The target was a GntR family transcriptional regulator from Lactobacillaceae.

Target sequence: MTEAKYKKIEAILKQRIIDQTYPLNSLLPKEIELAAEFNTSRPTINHAIHNLVQQGFLEQCKRLGTIVKRNKITQEFTHVIQSYNQEMDDKD

Starting nanobody, numbered sequentially along the chain: QVQLQESGGGLVQAGGSLRLSCTASGRDSNLGNMGWFRQAPGKEREFVATVNRLVGFPDYADSVKGRFTISRDNAKNTVYLQMNSLKPEDTAVYYCAARRPYSPGRRDDFDYWGQGTQVTVSS

Modelled complex:
Amino acid sequence: MTEAKYKKIEAILKQRIIDQTYPLNSLLPKEIELAAEFNTSRPTINHAIHNLVQQGFLEQCKRLGTIVKRNKITQEFTHVIQSYNQEMDDKD
Amino acid sequence: QVQLQESGGGLVQAGGSLRLSCTASGRDSNLGNMGWFRQAPGKEREFVATVNRLVGFPDYADSVKGRFTISRDNAKNTVYLQMNSLKPEDTAVYYCAARRPYSPGRRDDFDYWGQGTQVTVSS
């Protein structure tokens, strides 16, 4: 129920980052705007954003807002990460 | 330009059920929130129910919670309002409304409106 909502939102925001609907180095819409878009609460949006920050896709900047920092894993980048730190995919 | 077409209104006895449909068509019919408002004679238009089409999160007015269910069929650009346990006070013109995705406005602002369908609940 409630915990499932932030996971759905996280997945959609992540897809928007990967497909460049939110381009690299751009600002996300504000949390209240996303809450209105998804018909949900601001804390639910904040939870999803916080998870994407921890995954390295977003960075929250105090005066600027939430910025896209990483938008995909290339095949070579993924290969290097997997060979150097092989538990990464299992921890996500 | 988006056009909203309502159907399913009519006359029903108290305790009965109706199902309203609203289909979006036209240019830019990729919409965000869709839902229903209603207006009874002499009263202000009021919120009934809305659903986000991407995640399916519904919201309901307190007066209809537990009796009405909003749902969606994204393949048909359609939302449905299943209205059960109808009461005479549910009598109103029901308007479909839709919001553009990524709209920066207030969350209660809807961009597109249907012409309305009459629902009448007799005692």

All structures and binding effects here were predicted, not measured, and may be mistaken.

## Variant 1: Pro104Ala

Pro104Ala was predicted to be a neutral change, so the starting nanobody remained the parent, the design on which the next mutation was made. Pro104, in the binder's CDR3 loop, only grazed target Glu33, and alanine grazed Glu33 and Pro29. Elsewhere, binder Asn33 gained a hydrogen bond to the target's Glu37 backbone and binder Val55 met target Lys8, without net benefit.

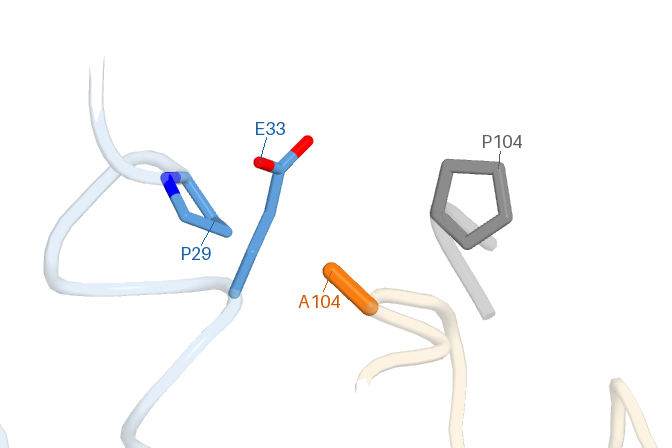
Pro104Ala, with the old side chain in gray, the new one in orange and target Pro29 and Glu33 in blue. Each close-up shows one of several predicted models, with close polar atoms joined by dashes; the text goes by what most predictions agree on, which may be fewer bonds.

## Variant 2: Asp59Tyr

Between the parent and the Asp59Tyr variant, neither was predicted to bind better. Both side chains at this CDR2 position merely brushed target Asn39. A hydrogen bond appeared between binder Arg107 and the target's Thr40 backbone, but the parent stayed.

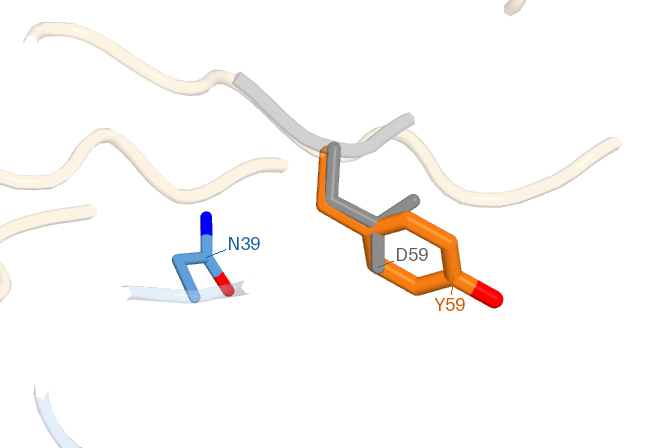
Asp59Tyr beside target Asn39.

## Variant 3: Val51Lys

With Val51Lys, predicted binding diminished. Val51 in CDR2 had little contact with target Asn39, and the variant could not be placed reliably. The old contact did not explain the loss, though a charged lysine may have disturbed the nanobody's own packing.

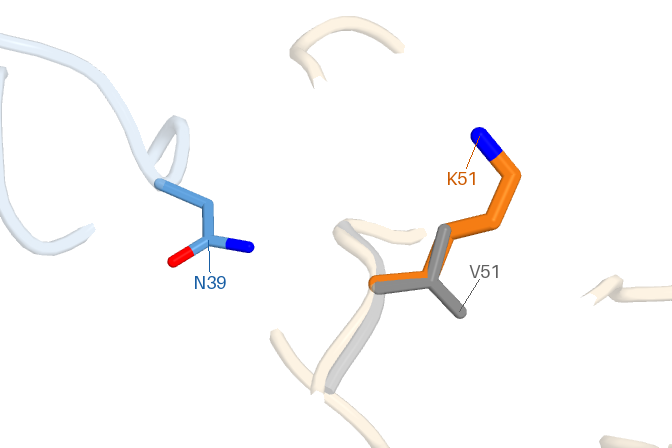
Val51Lys laid onto the parent's pose, near target Asn39.

## Variant 4: Phe57Tyr

When Phe57Tyr was applied, binding was expected to weaken. Phe57 in CDR2 lay against target Lys5, Lys8, Ile9 and Thr40 and made a backbone hydrogen bond to Asn39. The variant had no dependable pose, perhaps because tyrosine's hydroxyl was costly to bury there.

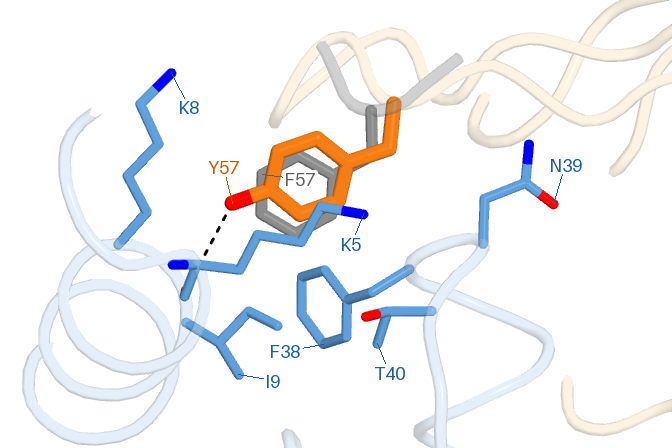
Phe57Tyr among target Lys5, Lys8, Ile9 and Thr40.

## Variant 5: Asn52Asp

Asn52Asp made for a worse predicted binder. Asn52 in CDR2 hydrogen-bonded to the target's Glu37 backbone and rested against Phe38, whereas the variant's placement was uncertain. Aspartate has a similar shape but lacks the amide's hydrogen-bond donor, and its charge may have been unwelcome near Glu37.

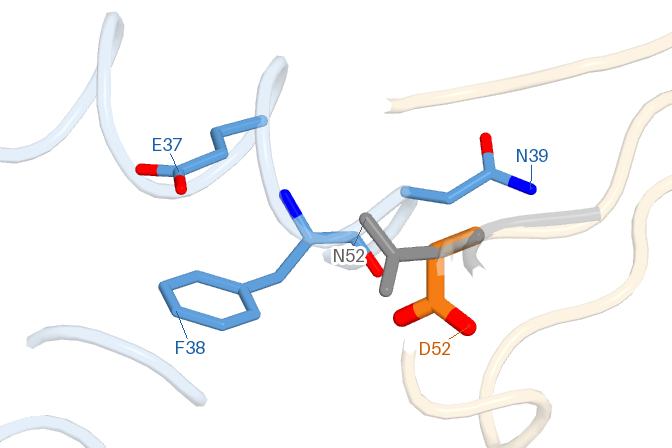
Asn52Asp laid onto the parent's pose, with target Glu37, Phe38 and Asn39.

## Variant 6: Asn52Met

Asn52Met gave a looser binder than the parent in the prediction, with no convincing pose. Methionine is uncharged, so charge alone could not explain both losses at this position. The likelier common cause was removal of the amide that bonded to the target backbone.

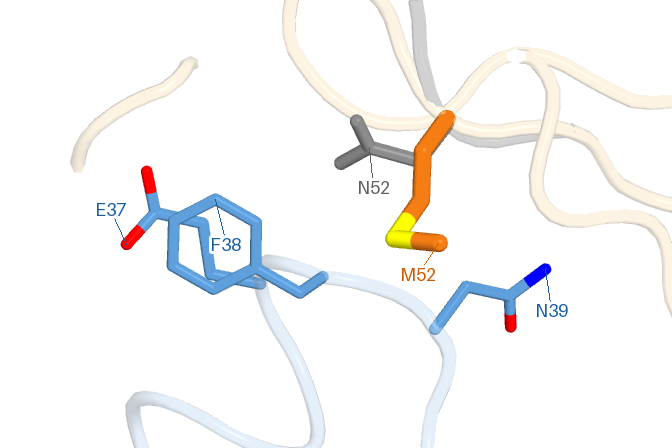
Asn52Met laid onto the parent's pose, with target Glu37, Phe38 and Asn39.

## Variant 7: Asp109Glu

Asp109Glu was computed to be a neutral change and was not kept. Neither side chain at this CDR3 position made lasting contact with the target, so lengthening it while keeping its charge probably mattered little.

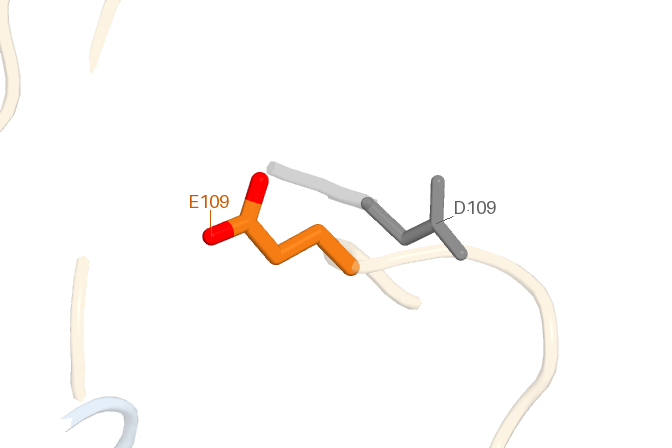
Asp109Glu, with no target residue near enough to draw.

## Variant 8: Tyr102Glu

Of the parent and the Tyr102Glu variant, neither had the predicted advantage, and tyrosine stayed. Tyr102 in CDR3 hydrogen-bonded to target Arg16 and lay against Arg16 and Glu37, while glutamate held no steady contact. The tyrosine's interactions apparently contributed less than their appearance suggested.

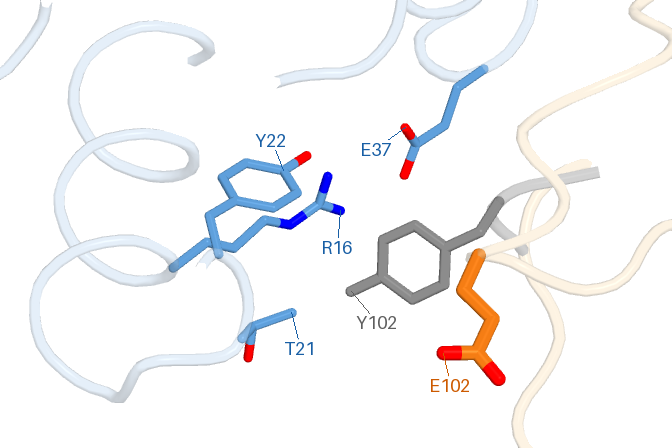
Tyr102Glu with target Arg16, Thr21, Tyr22 and Glu37.

## Variant 9: Phe57Trp

With Phe57Trp, predicted binding was enhanced, and this variant became the parent. Tryptophan kept the contacts with target Lys5, Lys8, Ile9 and Thr40 and the backbone bond to Asn39, and it also reached Phe38. The larger ring probably covered more of the nonpolar surface offered by isoleucine, phenylalanine and the lysines' carbon chains. Binder Asn33 also gained a hydrogen bond to the target's Glu37 backbone, and binder Asp59 settled against target Asn39.

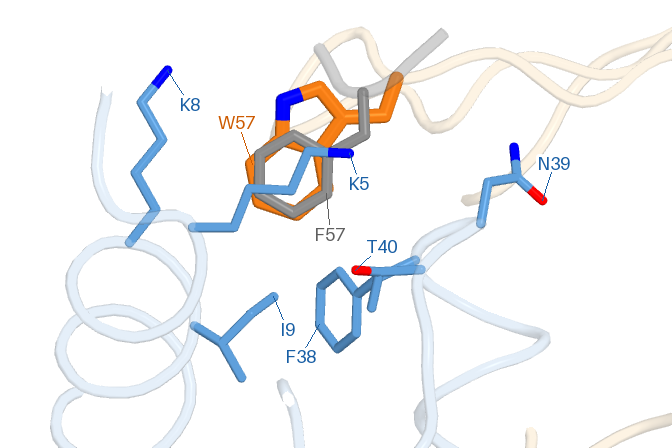
Phe57Trp among target Lys5, Lys8, Ile9, Phe38 and Thr40.

## Variant 10: Asp59Asn

When Asp59Asn was applied to the new parent, modelled binding weakened. Both side chains rested against target Asn39, so the contacts did not explain the difference. The lost negative charge may have mattered, although tyrosine had been tolerated here before Trp57 was introduced.

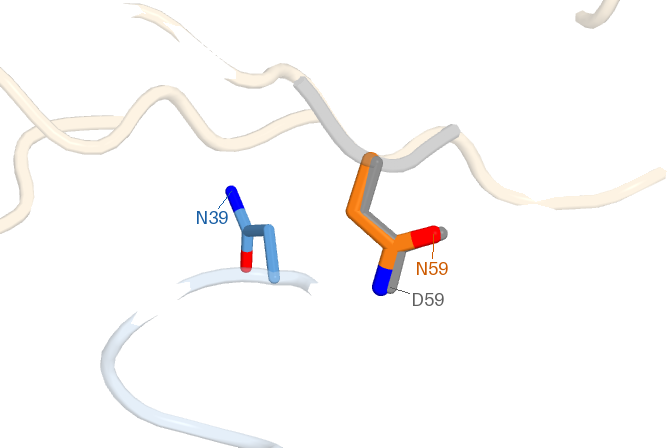
Asp59Asn beside target Asn39.

## Variant 11: Asn33Leu

Against this target, Asn33Leu made for a poorer predicted binder. Asn33 in CDR1 hydrogen-bonded to the target's Glu37 backbone, while leucine simply leaned on that residue. Nonpolar contact seemed an inadequate substitute for the polar bond.

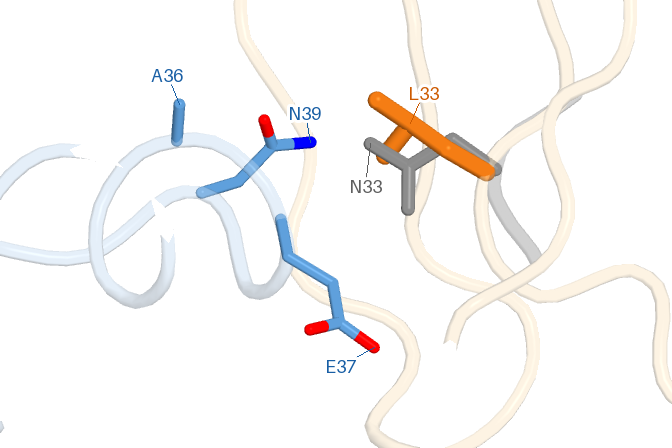
Asn33Leu with target Ala36, Glu37 and Asn39.

## Variant 12: Asn52Asp

Asn52Asp, now tested alongside Trp57, was predicted to bind far more loosely than the parent. Asparagine had still bonded to the target's Glu37 backbone and touched Phe38, and aspartate left no trustworthy pose. The larger ring at position 57 evidently did not make this amide dispensable.

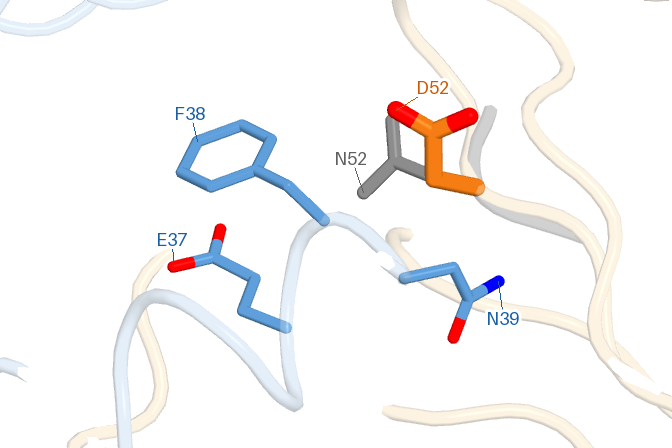
Asn52Asp laid onto the parent's pose, near target Glu37, Phe38 and Asn39.

## Variant 13: Asp59Thr

Asp59Thr was predicted to give a worse binder. Aspartate had rested against target Asn39, but the variant could not be positioned with confidence. Both uncharged replacements on this parent had now lost ground, suggesting a preference for aspartate once it sat closer to the target.

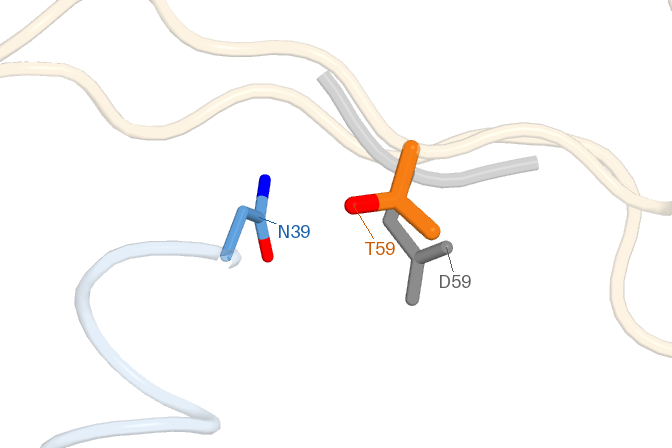
Asp59Thr beside target Asn39.

## Variant 14: Arg106Ser

Of the parent and the Arg106Ser variant, the better predicted binder was the variant, which was carried forward. Arg106 in CDR3 had no persistent target contact, and serine only skimmed target Ala36. So faint a contact hardly explained the gain. Removing a bulky, charged side chain may have helped the loop settle.

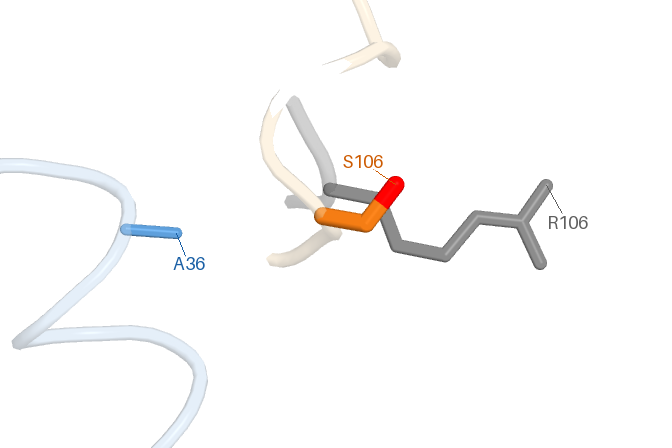
Arg106Ser near target Ala36.

## Variant 15: Asn33Thr

With Asn33Thr, predicted binding diminished sharply. In this parent, Asn33 hydrogen-bonded to the backbone of target Ala36 and Glu37, whereas threonine scarcely reached Glu37. Its short, branched side chain probably could not span the gap, and a new hydrogen bond from binder Thr50 to target Asn39 did not compensate.

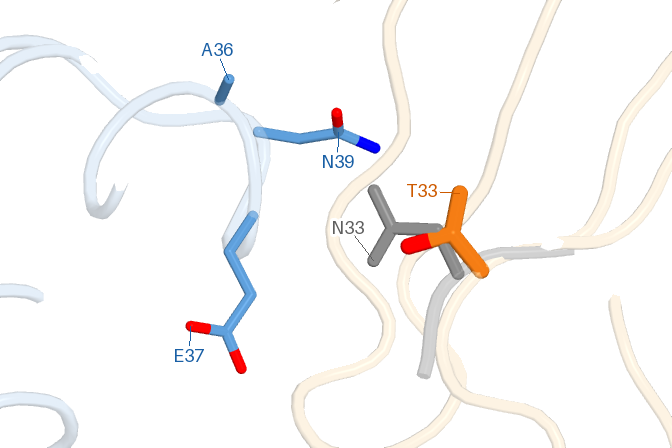
Asn33Thr with target Ala36, Glu37 and Asn39.

## Variant 16: Trp57Phe

When Trp57Phe restored the original residue, binding was expected to weaken greatly. The smaller ring lost target Phe38 while keeping its other partners. Binder Asn33 also lost its bond to the target's Glu37 backbone, and binder Asp59 its packing against target Asn39. This mirrored Phe57Trp, supporting the idea that tryptophan helped seat the wider interface.

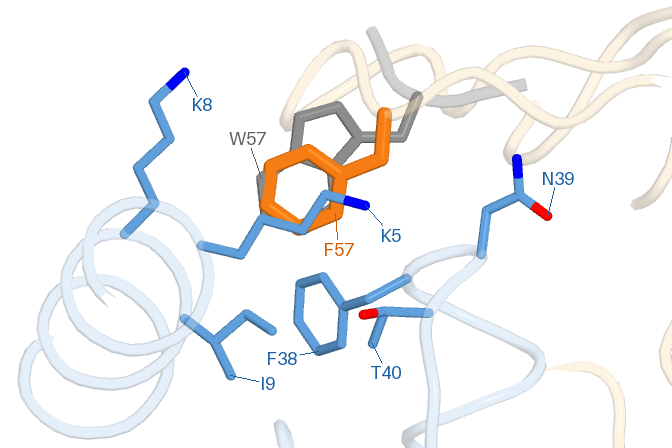
Trp57Phe among target Lys5, Lys8, Ile9, Phe38 and Thr40.

## Variant 17: Leu54Glu

Leu54Glu made for a better predicted binder and joined Trp57 and Ser106 in the parent. Leu54 in CDR2 had lain against target Ile12. Glutamate kept that contact and added a salt bridge to target Arg16. It also came near the like charge of target Glu37, but the attraction apparently outweighed that repulsion.

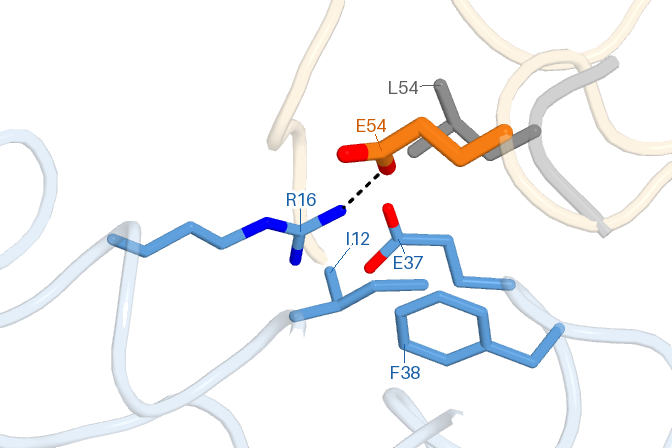
Leu54Glu with target Ile12, Arg16, Glu37 and Phe38.

## Variant 18: Gly105Thr

Gly105Thr gave a looser computed binder than the parent and was dropped. Both residues at this CDR3 position made only glancing contact with target Glu33 and Ala36, leaving the loss unexplained. Glycine may have allowed a loop shape that threonine resisted.

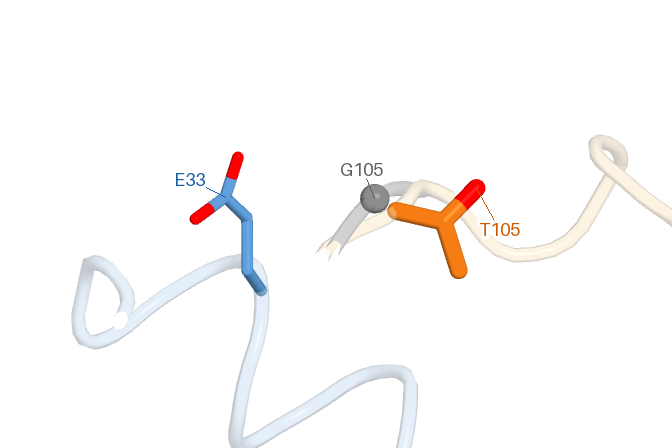
Gly105Thr near target Glu33.

## The final design and what the target favored

The best design combined Leu54Glu, Phe57Trp and Arg106Ser. It was predicted to bind far better than the starting nanobody, and its interface was modelled with confidence.

Final sequence: QVQLQESGGGLVQAGGSLRLSCTASGRDSNLGNMGWFRQAPGKEREFVATVNREVGWPDYADSVKGRFTISRDNAKNTVYLQMNSLKPEDTAVYYCAARRPYSPGSRDDFDYWGQGTQVTVSS

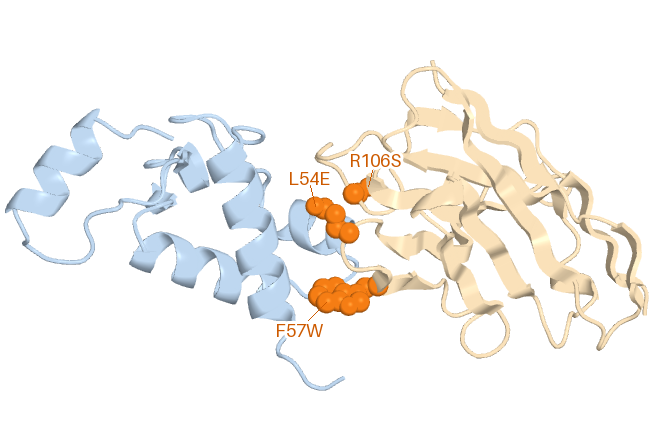
The final complex, with the target in pale blue, the binder in pale orange and the mutated side chains as orange spheres.

CDR2 carried most of the interface. The predictions favored a large aromatic side chain at binder position 57, where tryptophan spanned target Lys5, Lys8, Ile9, Phe38 and Thr40. At position 54 they favored glutamate, which could both touch target Ile12 and pair with Arg16. They also favored asparagines at 52 and at 33 in CDR1, both bonding to the target's Glu37 backbone, and, alongside Trp57, aspartate at 59 against target Asn39. Binder Val55 lay against target Phe38 but was never varied.

CDR3 was more forgiving. Binder Tyr102 and Pro104 touched the target in the final complex, yet each had tolerated a replacement in the starting design, and serine was preferred to arginine at 106. The predictions argued against replacing either asparagine, using phenylalanine or tyrosine at 57, putting asparagine or threonine at 59, or introducing lysine at 51 or threonine at 105.